User: How does this antibody Fv sit on its target, a DUF6922 domain-containing protein from Bacteroidota?

Target: MKNKDENSKKDIQEEKLSPDISLLRSAVFWDTDINKIDWQKQKRAVIQRVFERGNDFERDVITHFYGSETINRILNEL

Starting design: VH: QVQLVQSGSEVKKPGASVTVSCKASGYTFTDKLMHWVRQAPGQGLEWIGWINPLNGKTNYGQKFEDRVSMTRETSISTAYMELRSLRSDDTAVYYCLTFAYRGGEWAYYWGQGTLVTVSS VL: DIQMTQSPSTLSASVGDRVTITCRASQTIQGYLAWYQQKPGKAPNILIYKASTLKNGVPARFSGGGSGTEFTLTISGLQPDDFATYYCQQSYDTRLTFGQGTKVEIK

Co-folded model of the target and the binder:
């Protein structure tokens, strides 16, 4: 991802492409390779899985990553 | 700063019900499970259950399934735990608690506790 | 549910001693273990999370170890302020469970 301003490269590097996967148990994603997840295209499936099978910290990691508004919208649709 | 503020102490007779409230502030109430734990005098900590404030779903400890109800009122960021058919061994301090991942750290937030005394 | 077994139930020690409290889980909890200190009349205070990560502000004499099913809390150089009850707690599952507690008594 690229900003219109060359000097905002630092801000782009602070943008996360994935959550910290070391904070997510592999057992939550037992049927897939966590390193191959497309976190943007598969966000609905990820959120559903984590909120069905995740512990308190995993839920909060994903909420931090996607944002509360996105989490709430997707979970309310289920 | 996250705070969980609980309702005041209660004195009840056996057979009655009690409801303890827990008002949350400093975070988005619907983001996190709210847990309830109790501790009888001189005893250890015992998990009662949780509520998901987003949708109201609950999960109760087996010991409590037939006597506990957990609810919430999202407009005032408040969770409730009702314990019915009280007996003397329900005398305990009742805590609400929640967890957070913040800035690479795991945070643990406990309410101040609510003493419920059940005596005849 | 995941059972947490602490030992010992009571421990008597002198100021300056090194003491170790053990917590065993009935199944792997990886590193999803916290240690709490509780003083009479107060809510538990977190000391250590992720099995070995010391919460900011907790004295360095406290340390945590282990993973999987076997965990320890160690106090190196016991101080009078360390008289308290200590609990382990797993958060591997949202159905939380606690050890039964270890009361540390200062001789």
């Amino acid at each position: 991802m690229k900003n219109k301003d060359e000097n905002s490269k630092k801000d782009i590097q602070e943008e996360k492409l994935s959550p910290d996967i070391s904070l997510l148990r592999s057992a939550v994603f037992w049927d897939t390779d966590i390193n191959k997840i497309d976190w943007q295209k598969q966000k609905r499936a990820v959120i559903q899985r984590v909120f069905e099978r995740g512990n308190d910290f995993e839920r909060d990691v994903i909420t931090h990553f996607y944002g509360s508004e996105t989490i709430n919208r997707i979970l309310n649709e289920l | 700063q996250v705070q969980l503020v609980q309702s005041g102490s209660e004195v009840k007779k056996p057979g009655a019900s009690v409801t303890v409230s827990c008002k949350a502030s400093g975070y988005t109430f619907t983001d996190k499970l709210m847990h309830w734990v109790r501790q009888a005098p001189g005893q250890g900590l015992e998990w009662i259950g949780w509520i998901n404030p987003l949708n109201g779903k609950t999960n109760y400890g087996q010991k409590f399934e037939d006597r506990v109800s957990m609810t919430r009122e999202t407009s005032i960021s408040t969770a409730y735990m009702e314990l019915r058919s009280l007996r003397s061994d329900d005398t305990a301090v009742y805590y609400c608690l929640t967890f957070a991942y913040r800035g690479g750290e795991w945070a643990y937030y406990w309410g101040q506790g609510t003493l419920v005394t059940v005596s005849s | 549910d995941i059972q947490m077994t602490q030992s010992p139930s009571t421990l008597s020690a002198s100021v300056g001693d090194r003491v170790t409290i053990t917590c065993r889980a009935s199944q792997t909890i990886q590193g999803y273990l916290a240690w709490y200190q509780q003083k009479p009349g107060k809510a538990p205070n977190i000391l250590i999370y992720k099995a070995s990560t010391l919460k900011n502000g907790v004295p360095a004499r406290f340390s945590g170890g282990g993973s999987g099913t076997e965990f320890t809390l160690t106090i190196s150089g016991l101080q009078p302020d360390d008289f308290a009850t200590y609990y382990c707690q797993q958060s591997y599952d949202t159905r939380l469970t606690f050890g039964q507690g270890t009361k540390v008594e200062i001789k």

Reply: All structures and binding effects here are computed, not measured. Numbering is sequential along each chain, and residues without a VH or VL label are the target's.

The Fv straddles the helix bearing D56, F57, R59 and D60. Aromatic side chains from both chains surround F57, VH K32 forms a salt bridge with D60, and VH H35 hydrogen-bonds to D56. VL reaches loop residues R25 and N55, while VH L54 lies against N72 and L75. This is our first template.

User: In the model, does VL Y32K tighten or loosen the complex?

Reply: It loosens the modelled complex greatly, leaving no reliable pose. This CDR-L1 tyrosine lies against R25, N55 and F57 and hydrogen-bonds to E58 and the L23 backbone. Lysine probably suffers from lacking the ring and bringing positive charge near R25.

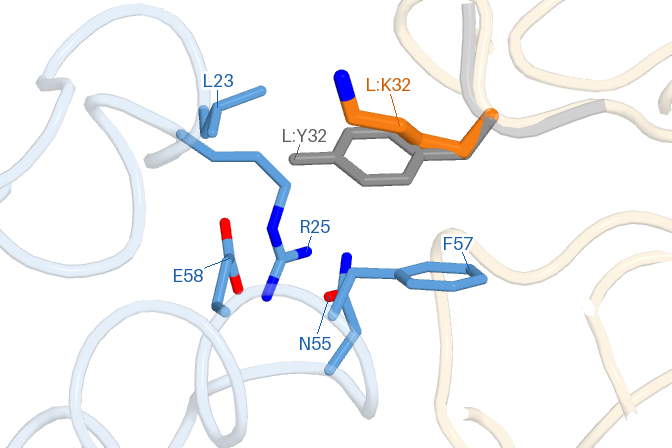
VL Y32K overlaid on the template's pose near R25, F57 and E58, with the old side chain gray, the new orange and target residues blue. In every panel, a dashed line is a polar contact in that particular model; some don't hold up in repeat predictions, and the text doesn't count them.

User: Is VH T28D with VL Q30R and Y92L worth pursuing?

Reply: Not for binding, which is predicted to be about unchanged. VH D28 only grazes the target, and VL R30 leans on R25. VL L92 keeps its backbone hydrogen bond to N55 but loses the one to R25. Gains and losses may cancel.

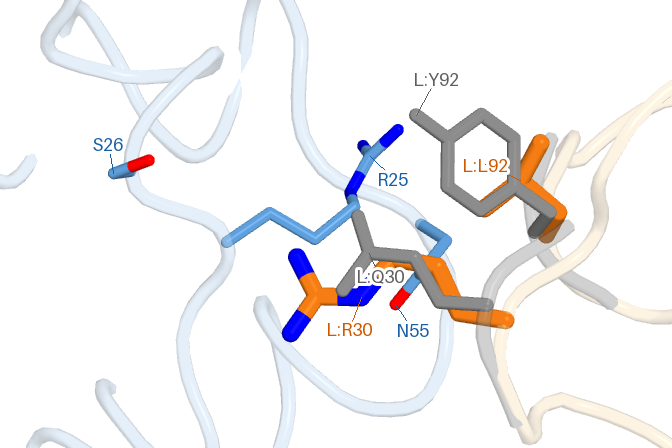
VL Y92L and Q30R beside R25 and N55.

User: Evaluate VL T94D: better, worse or equivalent?

Reply: A better predicted binder, and the new template. The CDR-L3 threonine rests on N55, whereas aspartate forms a salt bridge with R59. That pairing apparently outweighs the like charge of nearby D56.

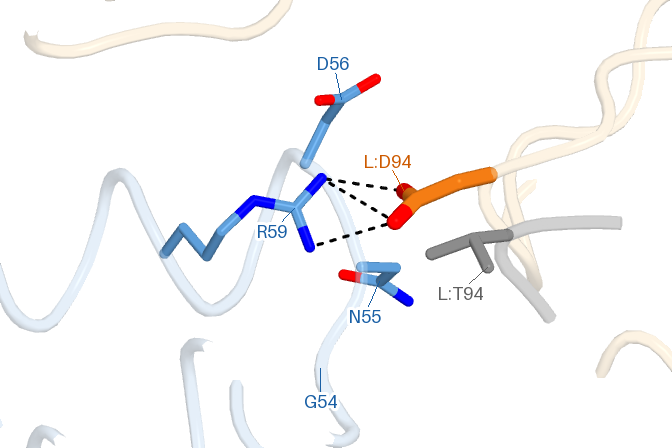
VL T94D among N55, D56 and R59.

User: Does VH L33G with Y101L tighten or loosen it?

Reply: It loosens the modelled complex sharply, with no dependable pose. Glycine removes the CDR-H1 side chain resting on R59, while VH Y101 only brushes D60 and H64 in this template. Lost packing is plausible, but neither swap is isolated.

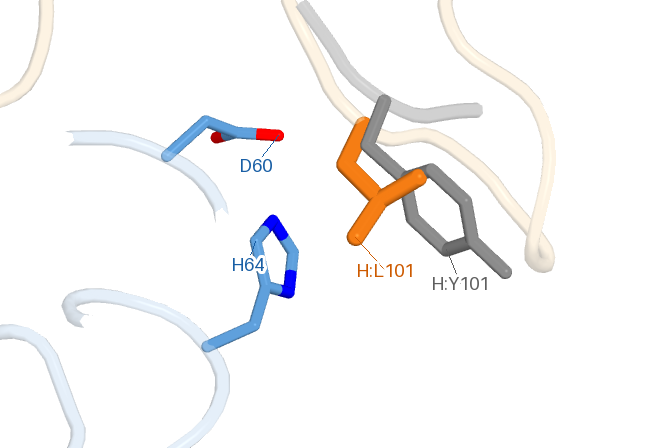
VH Y101L near D60 and H64.

User: Is VH L33F worth pursuing?

Reply: No, it is predicted to bind worse. Both leucine and phenylalanine lie against R59, so the contacts don't explain the drop.

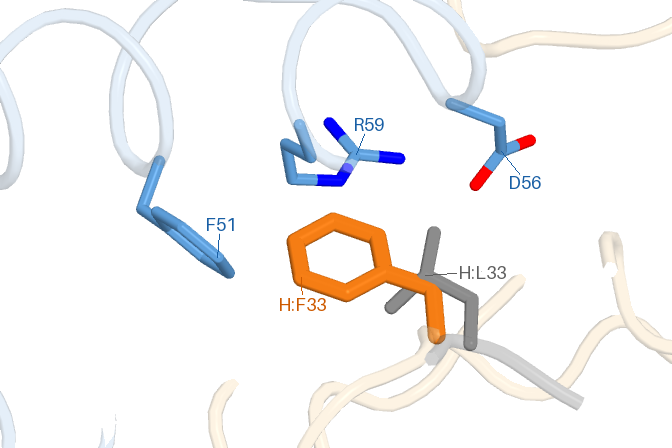
VH L33F near F51, D56 and R59.

User: How do VL D93E and L96I rate together?

Reply: Equivalent in the prediction. VL 93 makes no lasting contact with either side chain, and VL I96 gives up only a faint touch on D56. These conservative CDR-L3 swaps seem to disturb little.

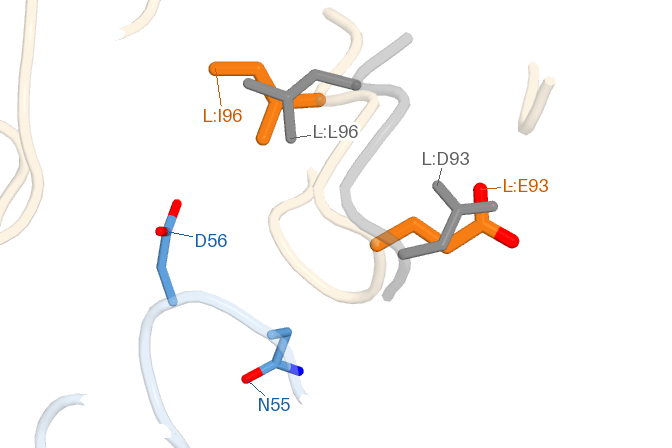
VL L96I and D93E near N55 and D56.

User: Do VH T28S and Y108M with VL L96Y tighten or loosen it?

Reply: They loosen the modelled complex severely, and no pose is trustworthy. VH T28 and VL L96 are marginal contacts, but VH Y108 in CDR-H3 packs against D56 and hydrogen-bonds to it. Methionine cannot replace that hydroxyl, though crowding by VL Y96 could also contribute.

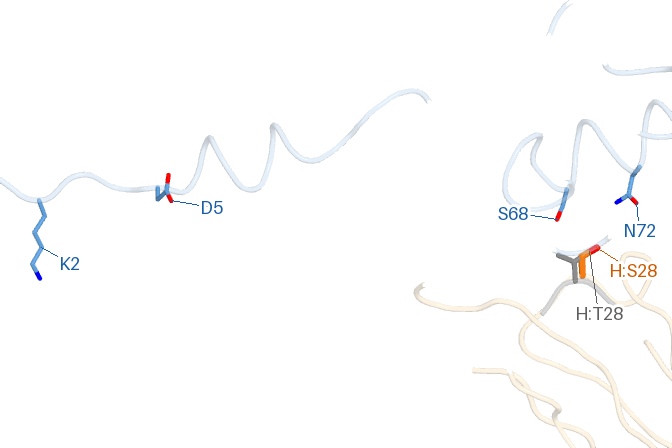
VH T28S near S68 and N72.

User: Are VH L33V and F99K with VL Y92F worth pursuing?

Reply: No, predicted binding is far worse, without a settled pose. VH F99 in CDR-H3 covers D56, F57 and D60, and lysine may suit that spot poorly despite the nearby acids. The shorter VH V33 could also lose R59. VL Y92 hydrogen-bonds through its backbone, which phenylalanine retains.

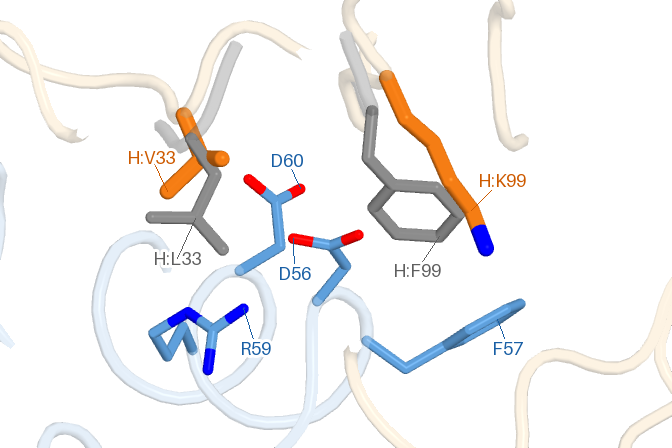
VH F99K and L33V overlaid on the template's pose beside D56, F57, R59 and D60.

User: Evaluate VH T28A and Y108F with VL D94Y.

Reply: A far worse predicted binder, with no credible pose. VH T28 hardly meets the target, but the other swaps remove the hydroxyl bonding to D56 and the charge pairing with R59. Either loss could matter.

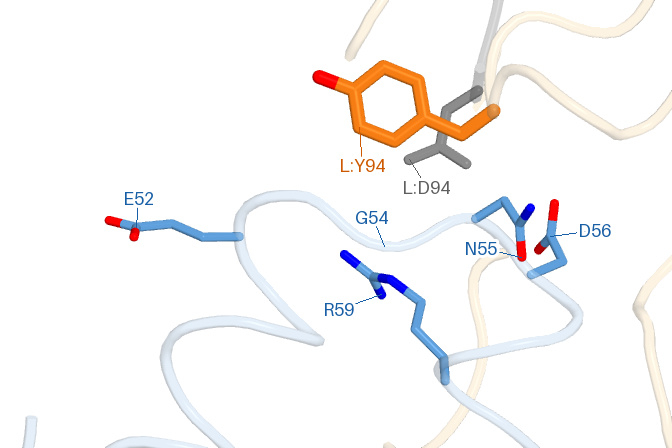
VL D94Y near N55, D56 and R59.

User: Does VL Y32G tighten or loosen it?

Reply: It loosens the modelled complex. Glycine gives up the tyrosine's packing on R25, N55 and F57 and its bond to the L23 backbone. Since no charge is added, the ring itself probably matters.

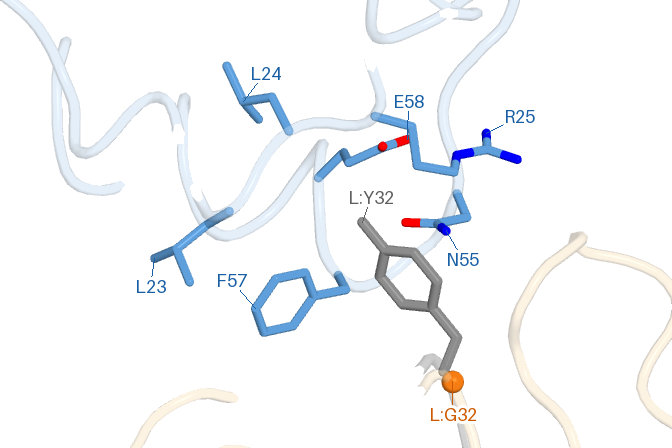
VL Y32G near L23, R25, N55 and F57.

User: Is VH L33F with A100S worth pursuing?

Reply: No, expected binding is worse, as with VH L33F alone. VH F33 still meets R59, and serine skims D60 just as alanine does, offering no evident compensation.

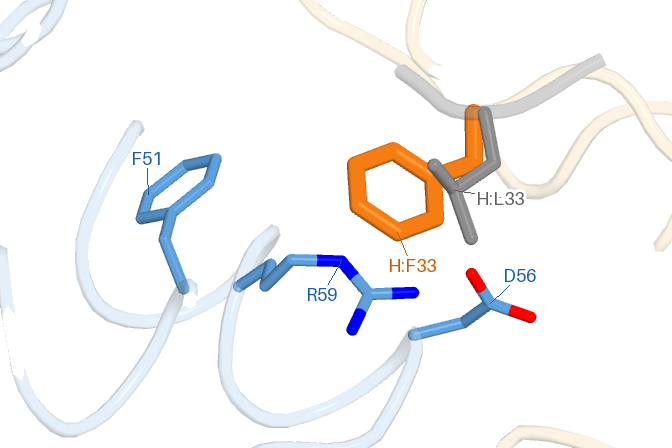
VH L33F beside F51, D56 and R59.

User: Evaluate VH L33I.

Reply: A worse predicted binder. Isoleucine keeps the R59 contact, and VL D94 is no longer close to D56, so the contacts give no clear reason. Side-chain shape may count here.

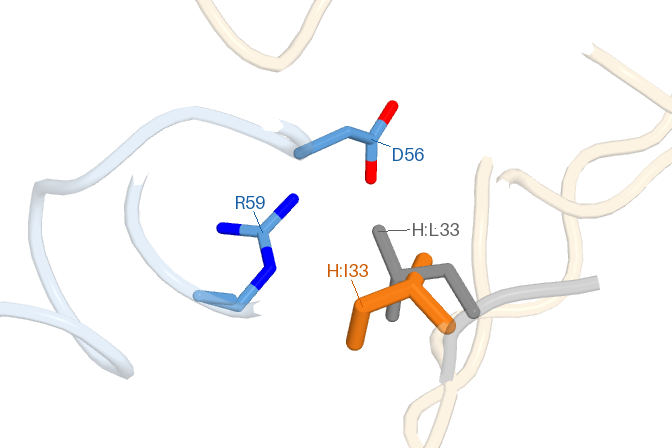
VH L33I beside D56 and R59.

User: Does VH L54F with VL Q30E tighten or loosen it?

Reply: It tightens the modelled complex and becomes the template. In CDR-H2, leucine now touches only L75, while phenylalanine spreads across N72, L75 and N76. VL E30 only grazes R25, though its charge is complementary, and VL D94 gains a bond to the D56 backbone. Broader packing may help, but the credit cannot be divided.

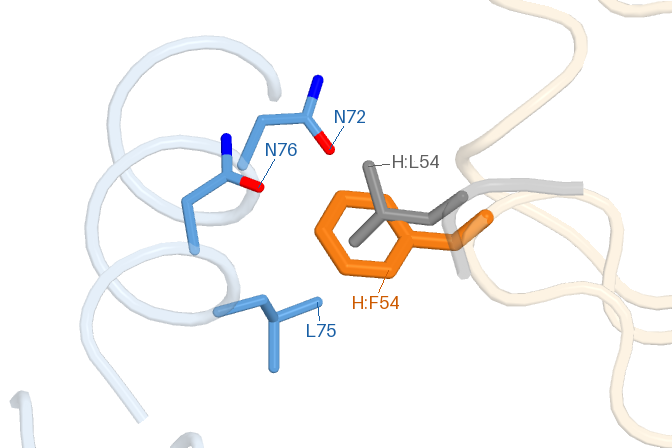
VH L54F against N72, L75 and N76.

User: Is VH R102K with W106M worth pursuing?

Reply: Not for binding, which is predicted to stay similar. VH 102 remains off the target. VH M106 keeps L23 and F57 but loses tryptophan's contacts with D60 and V61. VH Y101 picks up packing on both, perhaps compensating.

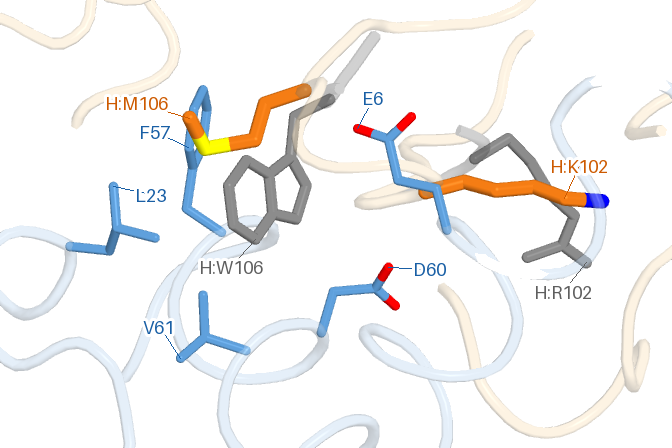
VH W106M and R102K near L23, F57, D60 and V61.

User: Evaluate VH K32Q and Y101R with VL Y32F.

Reply: Equivalent, by prediction. VH Q32 trades the D60 salt bridge for a hydrogen bond, while VH R101 forms its own bridge to D60. VL F32 loses the L23 bond but still covers R25 and F57, suggesting the ring matters more than its hydroxyl.

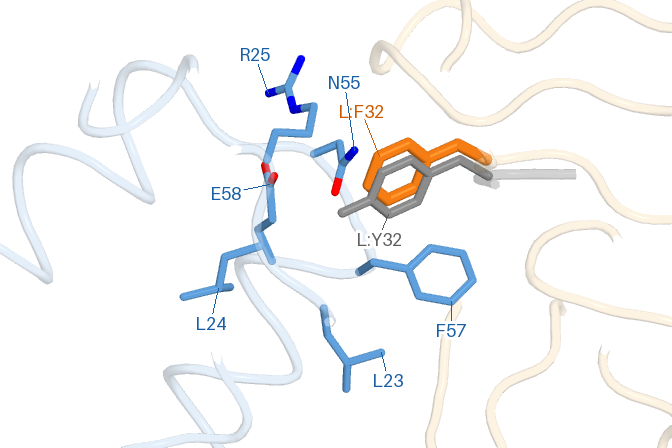
VL Y32F beside L23, R25 and F57.

User: Do VH L33F, F54I and R102I tighten or loosen it?

Reply: They tighten the modelled complex, giving a new template. VH F33 now reaches F51 as well as R59. VH I54 keeps N72 and L75 but drops N76, and VH I102 stays off the target. VH Y101 and W106 lose their hydrogen bonds to D60. Since VH L33F alone hurts an earlier template, any benefit from it probably depends on the surrounding swaps.

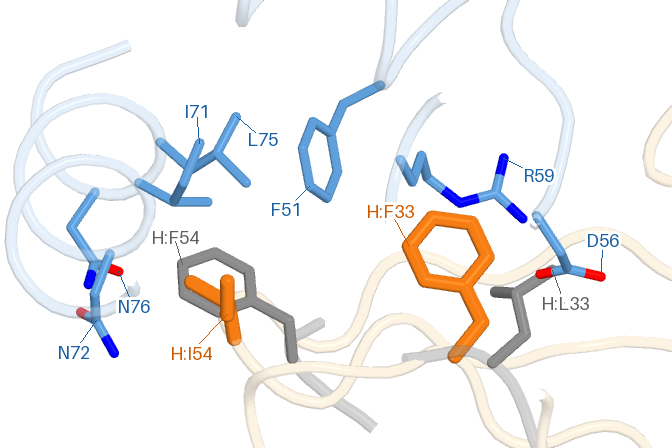
VH F54I and L33F near F51, R59, N72 and L75.

User: Is VH W106F worth pursuing?

Reply: Not for binding, which is expected to be much the same. The smaller ring loses L23 but keeps F57, apparently the more useful contact.

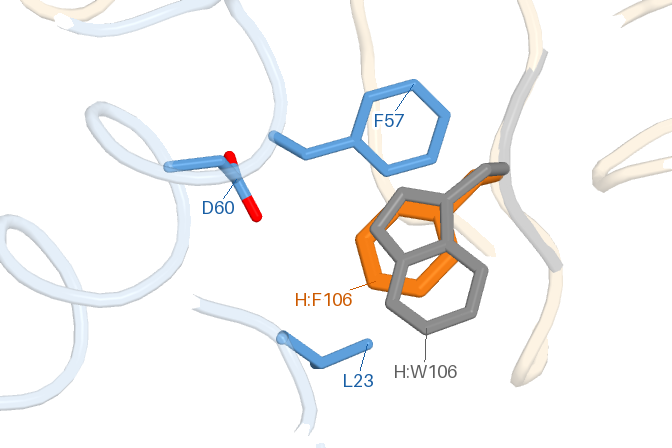
VH W106F near L23, F57 and D60, with the old binder overlaid on the new pose.

User: Evaluate VH F99M and Y108N with VL Y32M.

Reply: A far worse predicted binder. VH M99 keeps only D56, losing F57 and D60. VH N108 leaves D56, and VL M32 keeps F57 but loses R25. Flexible or short side chains seem poor substitutes for these rings, though their separate costs are unknown.

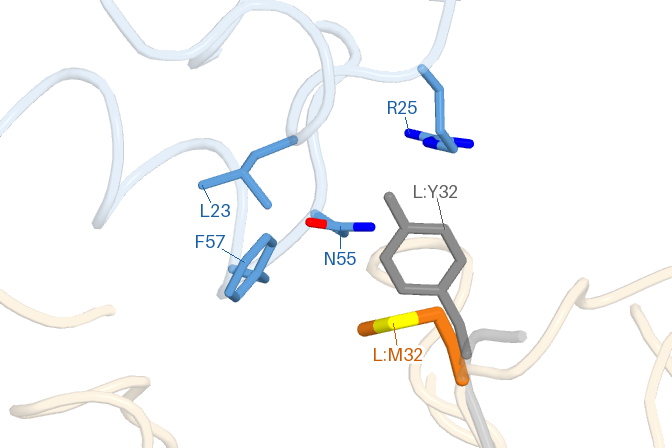
VL Y32M near R25 and F57.

User: Which design comes out best?

Reply: The mutant carrying VH L33F, L54I and R102I with VL Q30E and T94D. It is predicted to bind far better than the start, with a confidently modelled interface.

Final design: VH: QVQLVQSGSEVKKPGASVTVSCKASGYTFTDKFMHWVRQAPGQGLEWIGWINPINGKTNYGQKFEDRVSMTRETSISTAYMELRSLRSDDTAVYYCLTFAYIGGEWAYYWGQGTLVTVSS VL: DIQMTQSPSTLSASVGDRVTITCRASQTIEGYLAWYQQKPGKAPNILIYKASTLKNGVPARFSGGGSGTEFTLTISGLQPDDFATYYCQQSYDDRLTFGQGTKVEIK

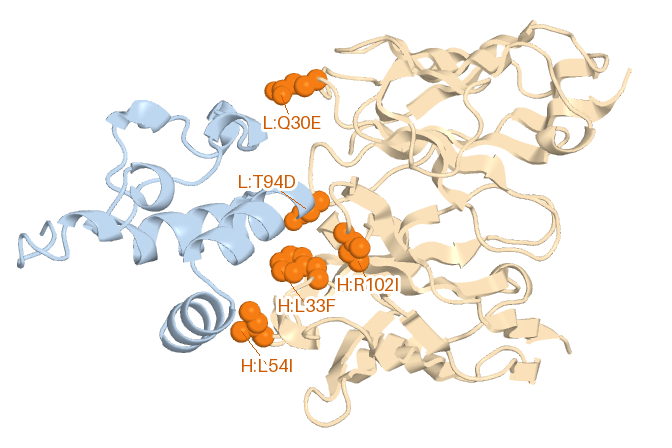
The final complex, with the target pale blue, the binder pale orange and side chains that differ from the start as orange spheres.

User: What does this target want from a binder?

Reply: The predictions favor aromatic cover around F57, from VH F99 and from a ring at VL 32 that also meets R25. VH 106 is more forgiving, accepting phenylalanine or, in a combined mutant, methionine.

They also favor polar partners along that helix: aspartate at VL 94 for R59, VH H35 and Y108 for D56, and a positive residue such as VH K32 for D60. VL D94 is the only gain shown by a lone swap. At the edges, the VL 92 backbone holds R25 and N55, VH D31 bonds to S68, and a hydrophobic VH 54 covers N72 and L75.

VH 33 appears to need hydrophobic bulk against R59, with phenylalanine succeeding only alongside VH I54 and I102. The predictions argue against lysine or glycine at VL 32 and isoleucine at VH 33. Replacing VH F99 or Y108 also looks risky, although that evidence comes only from combined swaps.